# A nanobody against the ArsR helix-turn-helix domain, substitution by substitution

The starting design was a nanobody that sat with CDR3 across a short helix of its target and CDR1 against the adjoining loop. That target was the HTH arsR-type domain of the putative arsenical resistance operon repressor ArsR from Halobacterium salinarum. Every structure here was computed, and every verdict on binding is a prediction drawn from those models, not a measurement.

Target: AGGPALEADVGVLSALANETRYKIIRILHIAGEELCVCEFSPLLDVSDSAISHSLSQLTEAGLVTRRKDGKWRKYQTTMRGDALLVALNGSRR

Starting nanobody: QVQLVESGGGLVQAGGSLRLSCAASGFKSSYAVIAWFRRAPGKEREFVAAISWEDGSTYYTDSVKGRFTISRDHAKNTVSLQMNSLRPEDTAVYYCARKLFTPGVDRAEYYSYWGQGTRVTVSA

Modelled complex:
Amino acid sequence: AGGPALEADVGVLSALANETRYKIIRILHIAGEELCVCEFSPLLDVSDSAISHSLSQLTEAGLVTRRKDGKWRKYQTTMRGDALLVALNGSRR
Amino acid sequence: QVQLVESGGGLVQAGGSLRLSCAASGFKSSYAVIAWFRRAPGKEREFVAAISWEDGSTYYTDSVKGRFTISRDHAKNTVSLQMNSLRPEDTAVYYCARKLFTPGVDRAEYYSYWGQGTRVTVSA
């Protein structure tokens, strides 16, 4: 079972397979609205550049969207990002 | 999206009072923190006070404790700063700002939403 769907699914799962990236998308999911890199800084024990890089990876995987708001870049979960988190939360026991 | 509009600034004599208001719109999260910062001429922005939208927890810089009171009104979507016993050193442009979550509430660099500011002048 190969092909484009398999590659896309593996890419999405790979984007989530990292502690920092997973924490970031969970924070966005809980927030329910847009955040900038600056709002993650006091919540995570990693550099601003690491946060920015992680957000880019999540964006490339289609789990997060990015919007420019003046000087700031604002991020929020996509529908797919939210759905995957709901699935993980709901299947955890 | 999130918009913040300050009002209530003006000229007042030392010892007087002013009430600033911040009209906040466009946010949905209960995790919002609304803060007041101020900038005096030639100085950096300085934290004044903050309030957690949901539970009403308040935070103040030491120089304003006992003189300033921050409060929120869920019905009007406003945050107010009651400033009593004003001193000339309180003269500044006061800005309303918003972030999510309480860690780092006193650090201006963690806020990505800002109002235009309202000028407060306290004469001797």

Numbering runs sequentially along each chain, without an antibody scheme. In CDR3, Leu100, Phe101 and Pro103 covered a largely hydrophobic patch formed by target Ile27, Ala31, Leu35, Pro42 and Leu43. Around it, binder Tyr110 lay on target Ser41 and Pro42, Ser112 on target Cys36 and Trp72, and Tyr113 on target Lys74. Target Glu33 formed a salt bridge with binder Arg98 and hydrogen bonds with the CDR1 backbone.

Each variant was built on and compared with the reference, the best design so far, which at first was the starting nanobody.

## CDR3 and the hydrophobic patch

Tyr113Gln was predicted to be tolerated, with no real change, and was not kept. The tyrosine had leaned on target Lys74 and hydrogen-bonded to it, whereas glutamine only grazed Lys74 and Glu33. CDR1 also loosened from target Glu33, but new hydrogen bonds from binder Gln1 to target Glu34 and Arg67 may have compensated.

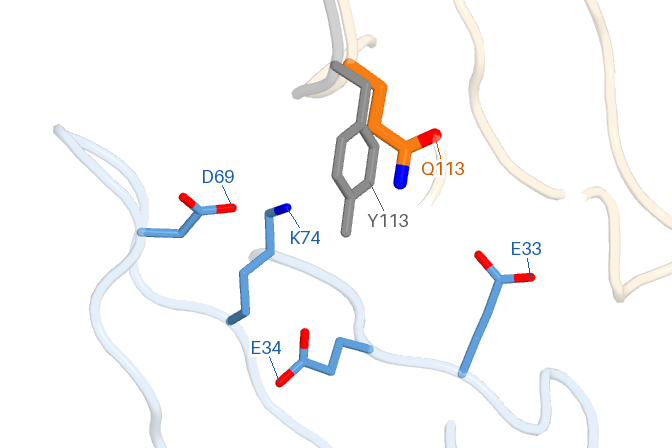
Tyr113Gln, with the old side chain in gray, the new one in orange and target Glu33, Glu34, Asp69 and Lys74 in blue. In every panel, a dashed line is a polar contact in that particular model; the text counts only contacts that most of the models share.

Gly104Ile was predicted to be severely damaging. Glycine had only brushed target Pro42, yet with isoleucine the nanobody could not be placed reliably. The loop may need a backbone shape that glycine adopts easily and a branched residue resists.

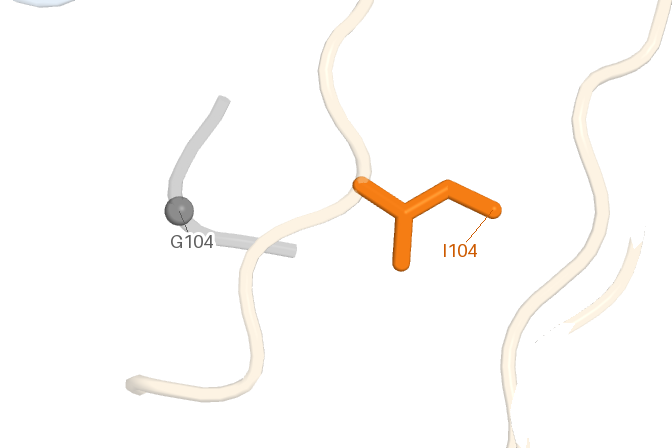
Gly104Ile, with the old binder laid onto the new pose and no target residue close enough to draw.

Ser30Arg/Lys99Arg/Leu100Ile/Gly104Tyr also came out as severely damaging in the prediction. Neither arginine found a firm partner. Ile100 retained leucine's contacts except the packing on target Glu33, and Tyr104 settled on target Pro42. Elsewhere, binder Phe101 left target Ile27 and Ser112 left target Trp72. Poorer hydrophobic packing is a plausible cause, though no single substitution can be blamed.

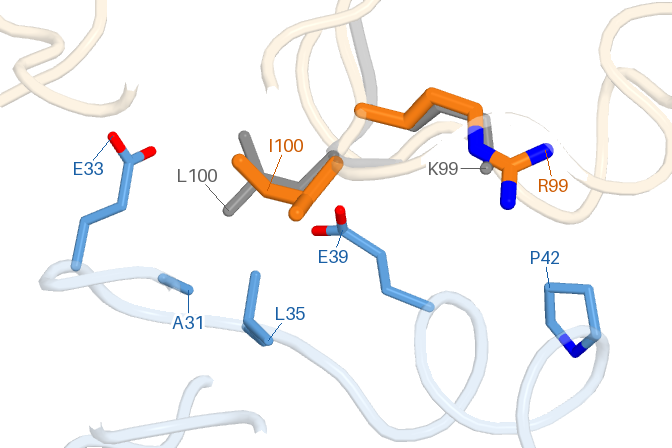
Leu100Ile and Lys99Arg beside target Ala31, Glu33, Leu35, Glu39 and Pro42.

For Phe101Ile, the predicted effect was highly damaging. The phenyl ring had spanned target Ile27, Ala31 and Leu43, and without it no dependable binding mode emerged. Since isoleucine is hydrophobic too, this patch probably needs the ring's reach and flat shape as well as its greasiness.

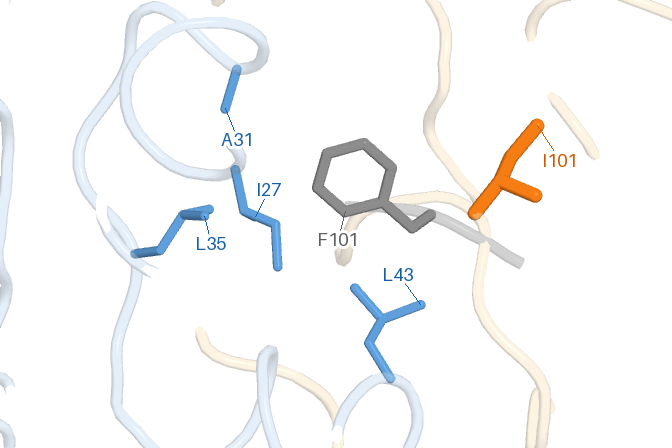
Phe101Ile among target Ile27, Ala31, Leu35 and Leu43.

Ala32Ser/Glu54Gly/Pro103Glu/Gly104Tyr was predicted to be severely damaging, and its pose was uncertain. Binder positions 32 and 54 had made no lasting contact, while Pro103 had rested on target Pro42 and Leu43. A carboxylate would be costly to bury there, although losing Gly104 is another possible explanation.

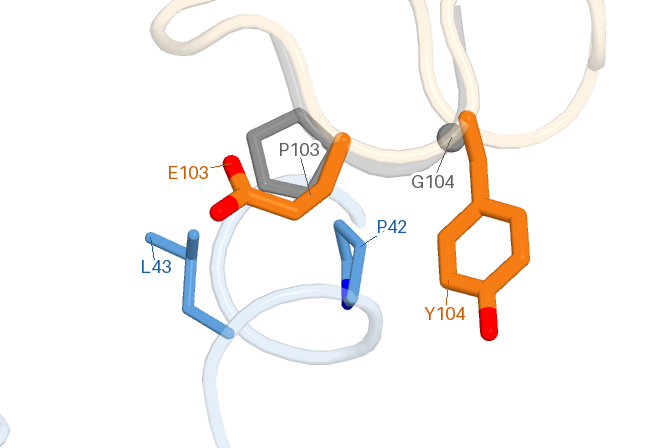
Pro103Glu and Gly104Tyr next to target Pro42 and Leu43.

## CDR1 and the rim of the interface

Tyr31Phe was predicted to be damaging. Both rings lay against target Ile30, so the local contact does not explain the result. Farther away, binder Ser112 and Tyr113 traded their hydrogen bonds to target Glu39 and Lys74 for others, and binder Arg45 approached the like-charged target Lys71.

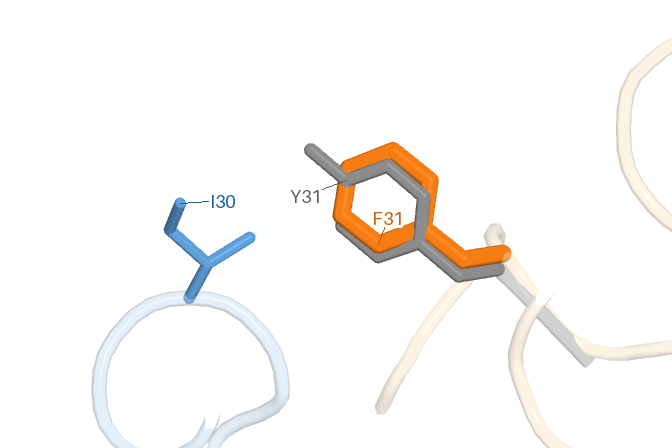
Tyr31Phe beside target Ile30.

Phe27His/Pro103Leu/Tyr110Ile/Tyr113Trp was predicted to be tolerated without benefit, so the reference stood. His27 made no steady contact, Leu103 covered the same target residues as proline, and Ile110 shifted to target Cys38. Trp113 stayed against target Lys74 without tyrosine's hydrogen bond. A new salt bridge from binder Lys99 to target Glu39 may have helped balance the losses.

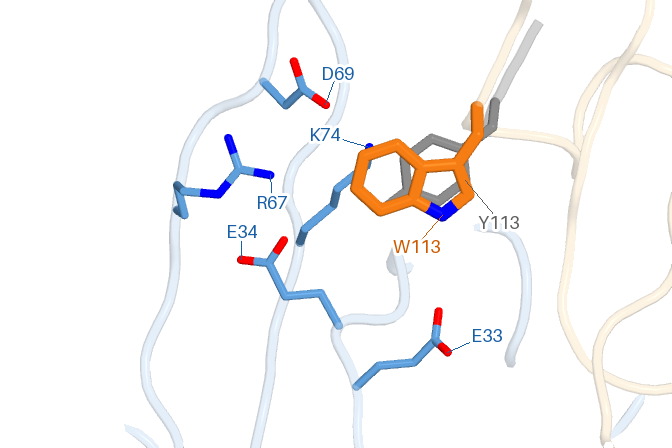
Tyr113Trp with target Glu33, Glu34, Arg67, Asp69 and Lys74.

The prediction for Phe27Ser/Lys99Tyr/Leu100Ser/Tyr113Lys was severely damaging, with no trustworthy pose. Leu100 had nestled against target Ala31, Glu33 and Leu35, a surface that a small, polar serine would cover poorly. Lys113 also put a positive charge where tyrosine had met target Lys74. Either could have contributed, as could the other substitutions.

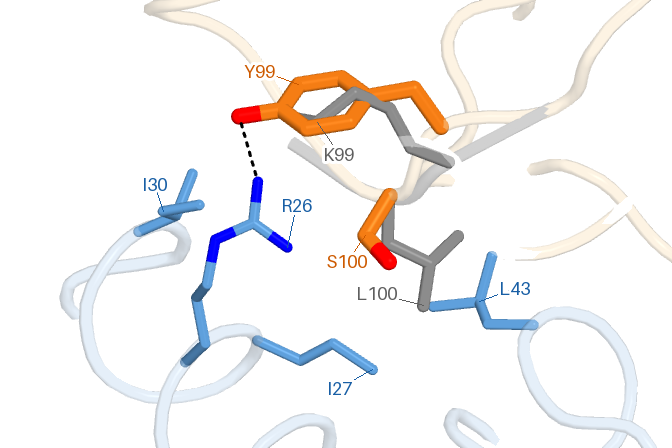
Leu100Ser and Lys99Tyr, with the old binder laid onto the new pose and target Arg26, Ile27, Ile30 and Leu43 drawn.

Arg98Tyr was tolerated in the model, an even trade that was not carried forward. The salt bridge to target Glu33 became a hydrogen bond, and binder Leu100 lost contacts with target Glu33 and Glu39, while binder Gln1 engaged target Glu34 and Arg67. The charge at position 98 therefore seemed dispensable, at least with a hydrogen-bonding replacement.

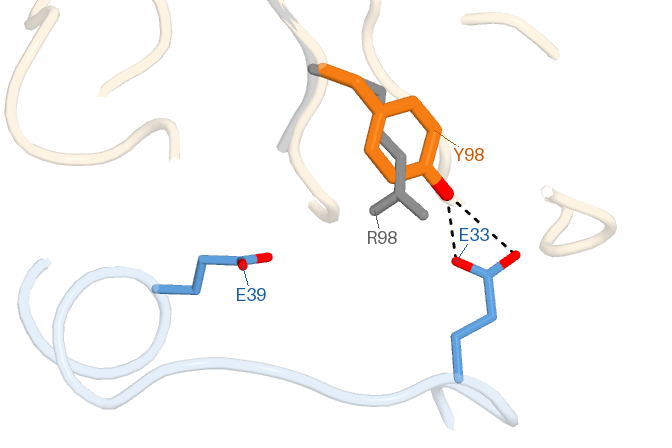
Arg98Tyr with target Glu33 and Glu39.

Enlarging a ring with Tyr110Trp was predicted to be damaging. Tryptophan kept target Pro42 but lost Ser41, and binder Pro103 came away from target Pro42 and Leu43. The bulkier indole may have disturbed the way the loop sat on this helix.

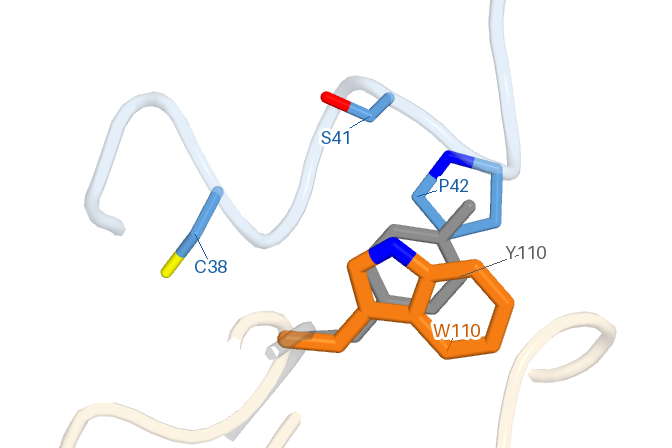
Tyr110Trp beside target Cys38, Ser41 and Pro42.

Phe27Arg was predicted to be slightly advantageous and became the reference. Phenylalanine had hardly reached target Glu33. Arginine lay along it, formed a salt bridge with it and hydrogen-bonded to the backbone of target Gly32, as suits a long cationic side chain beside an acidic loop. Binder Lys28 and Ser29 gave up contacts with Glu33, which may explain why the gain was small.

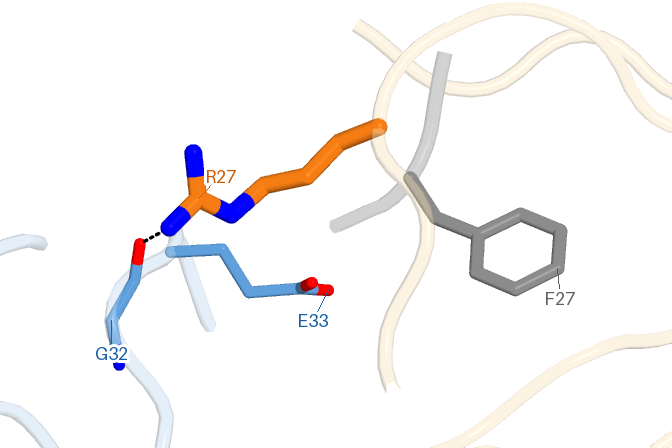
Phe27Arg with target Gly32 and Glu33.

Against this new reference, Arg27Phe/Tyr31Leu/Glu54Leu/Ala108Pro was predicted to be damaging. The arginine's interactions disappeared, Leu31 only skimmed target Ile30, and positions 54 and 108 stayed out of steady contact. Binder Phe101 and Tyr110 also lost some packing, and gains such as a Lys99 salt bridge to target Glu39 apparently fell short of compensating.

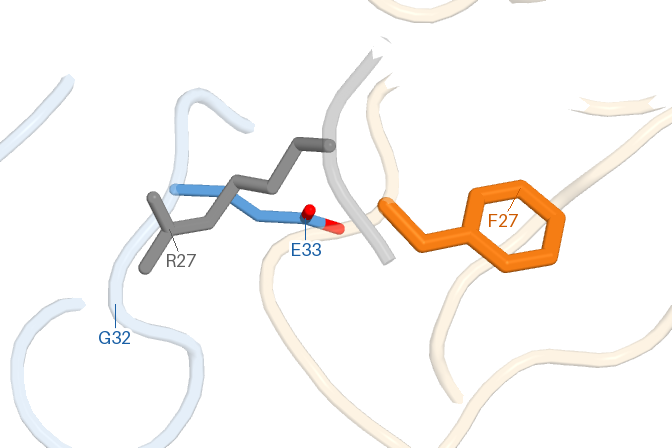
Arg27Phe with target Gly32 and Glu33.

## The Pro42 helix and the surface around target Trp72

Pro103Tyr was predicted to be severely damaging. Proline had fitted against target Pro42 and Leu43, whereas the tyrosine variant had no convincing pose. Leucine had been accepted here alongside other substitutions, so the trouble was probably the large aromatic side chain more than the loss of proline.

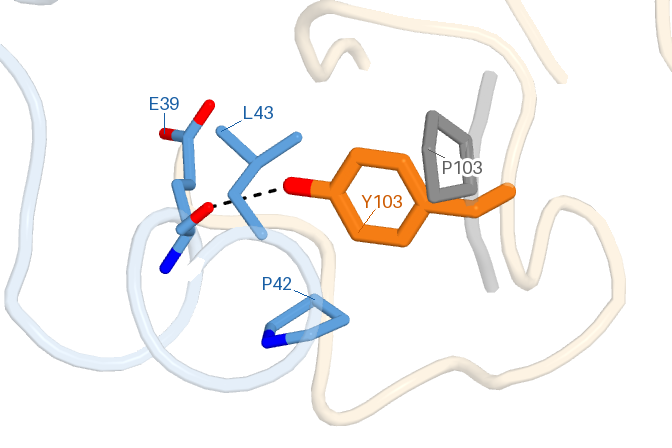
Pro103Tyr near target Glu39, Pro42 and Leu43.

On its own, Tyr110Ile was predicted to be highly damaging. It removed the ring that had covered target Ser41 and Pro42, and the complex could no longer be modelled with confidence. The same substitution had been tolerated within Phe27His/Pro103Leu/Tyr110Ile/Tyr113Trp, which suggests that its cost depended on the surrounding residues.

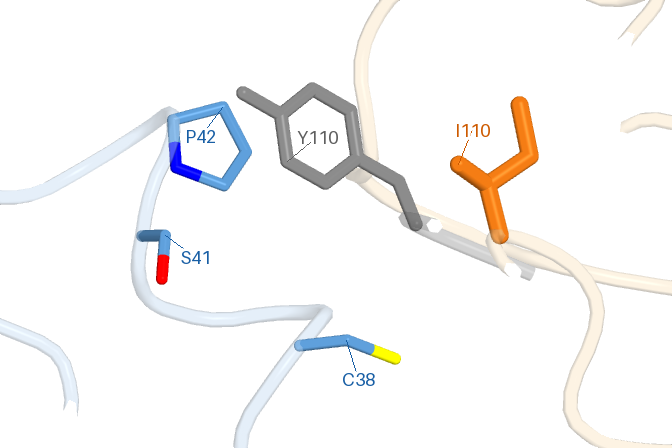
Tyr110Ile near target Cys38, Ser41 and Pro42.

Arg27Phe/Tyr31Ile/Pro103Ala/Ser112Val was predicted to be advantageous, and all four substitutions passed into the reference. Phe27 and Ile31 made no steady contact, while Ala103 still covered target Pro42 and Leu43. Val112 gave up serine's hydrogen bonds to target Glu39 and Trp72 but stayed against Cys36 and Trp72, a surface suited to a nonpolar side chain. Target Glu39 instead gained a salt bridge with binder Lys99 and a hydrogen bond from the Phe101 backbone. This exchange may have helped, but the credit belongs to the combination.

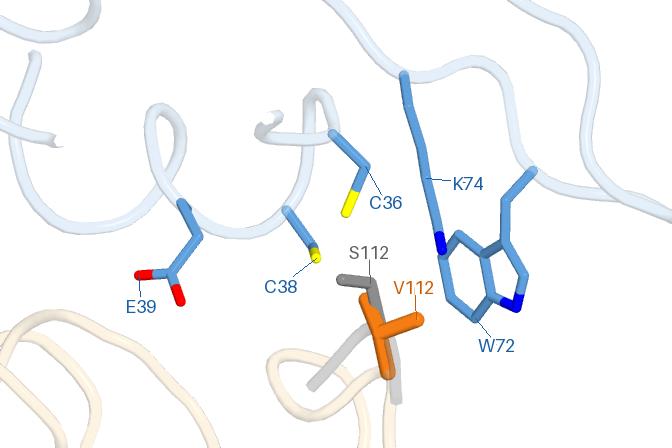
Ser112Val among target Cys36, Cys38, Glu39, Trp72 and Lys74.

Gly56Asp, in CDR2, was predicted to be neutral and was not kept. Neither residue made lasting contact with the target, and the small packing shifts elsewhere appeared to cancel out.

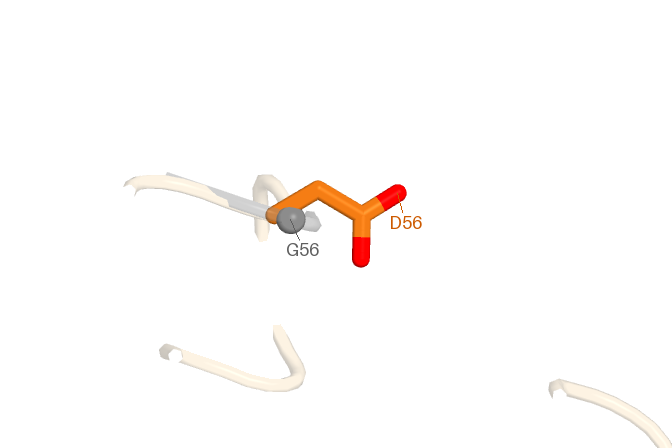
Gly56Asp, with no target residue near enough to draw.

Lys99Gly/Ala103Glu/Gly104Phe/Asp106Tyr was predicted to be severely damaging and left the binding mode unresolved. Asp106 had not been a steady contact, but the other substitutions removed the salt bridge to target Glu39, put a charge at the position facing target Pro42 and Leu43, and replaced Gly104. Their effects cannot be separated.

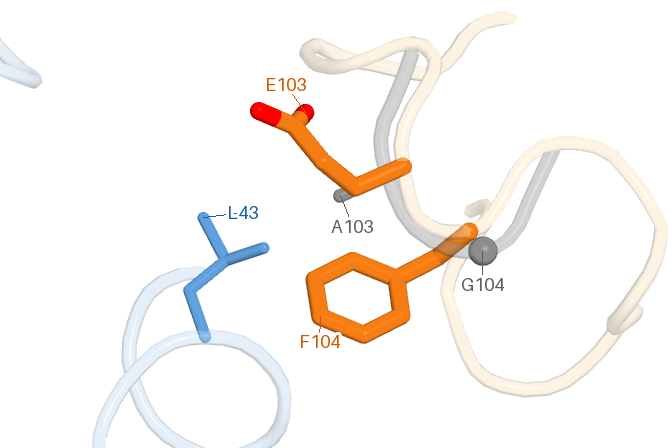
Ala103Glu and Gly104Phe, with the old binder laid onto the new pose and target Leu43 drawn.

Val112Ile was predicted to be advantageous and became the reference. Both side chains rested on target Cys36 and Trp72, so no new partner accounts for the gain. Isoleucine's extra carbon probably filled the space against the sulfur and the indole ring more completely.

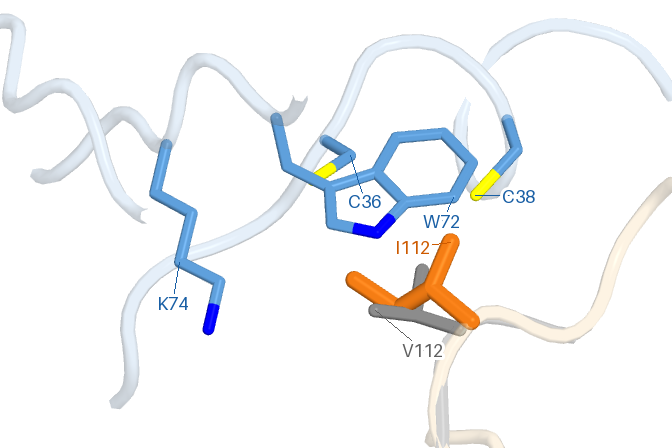
Val112Ile with target Cys36, Cys38, Trp72 and Lys74.

## The interface as a whole

The best design overall was Tyr31Ile/Pro103Ala/Ser112Ile relative to the start. Its interface was modelled with confidence, and it was predicted to bind far better than the starting nanobody.

Final nanobody: QVQLVESGGGLVQAGGSLRLSCAASGFKSSIAVIAWFRRAPGKEREFVAAISWEDGSTYYTDSVKGRFTISRDHAKNTVSLQMNSLRPEDTAVYYCARKLFTAGVDRAEYYIYWGQGTRVTVSA

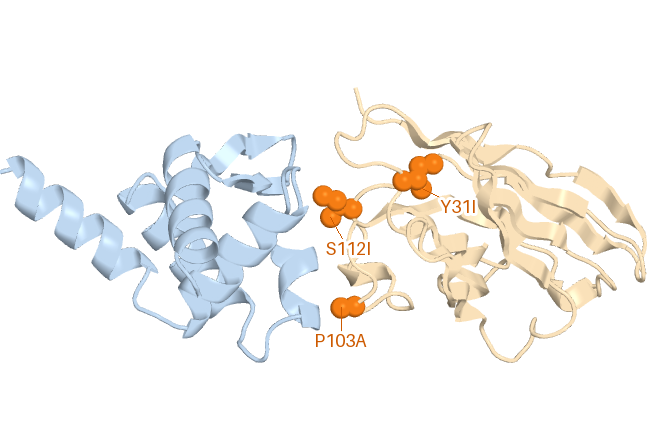
The final complex, with the target in pale blue, the binder in pale orange and the side chains that differ from the start as orange spheres.

The predictions favored a hydrophobic center, with binder Leu100 on target Ala31 and Leu35 and the Phe101 ring across target Ile27, Ala31 and Leu43. They also favored a nonpolar, nonaromatic residue at 103, tyrosine at 110 over target Pro42, and an aliphatic side chain at 112 against target Cys36 and Trp72, where isoleucine outdid valine.

Around that center, the favored design gave the target's acidic residues partners: binder Lys99 and the CDR3 backbone for Glu39, and binder Ser29 and Arg98 for Glu33. Positions 98 and 113 allowed some variation, and arginine at 27 was a small, dispensable help.

The predictions argued against swapping the Phe101 ring for isoleucine, putting tyrosine at 103, or changing Tyr110 alone to tryptophan or isoleucine. Glutamate at 103 looked unfavorable too, though it appeared only in combinations. Every variant that replaced Gly104 with a bulky residue was predicted to be severely damaging.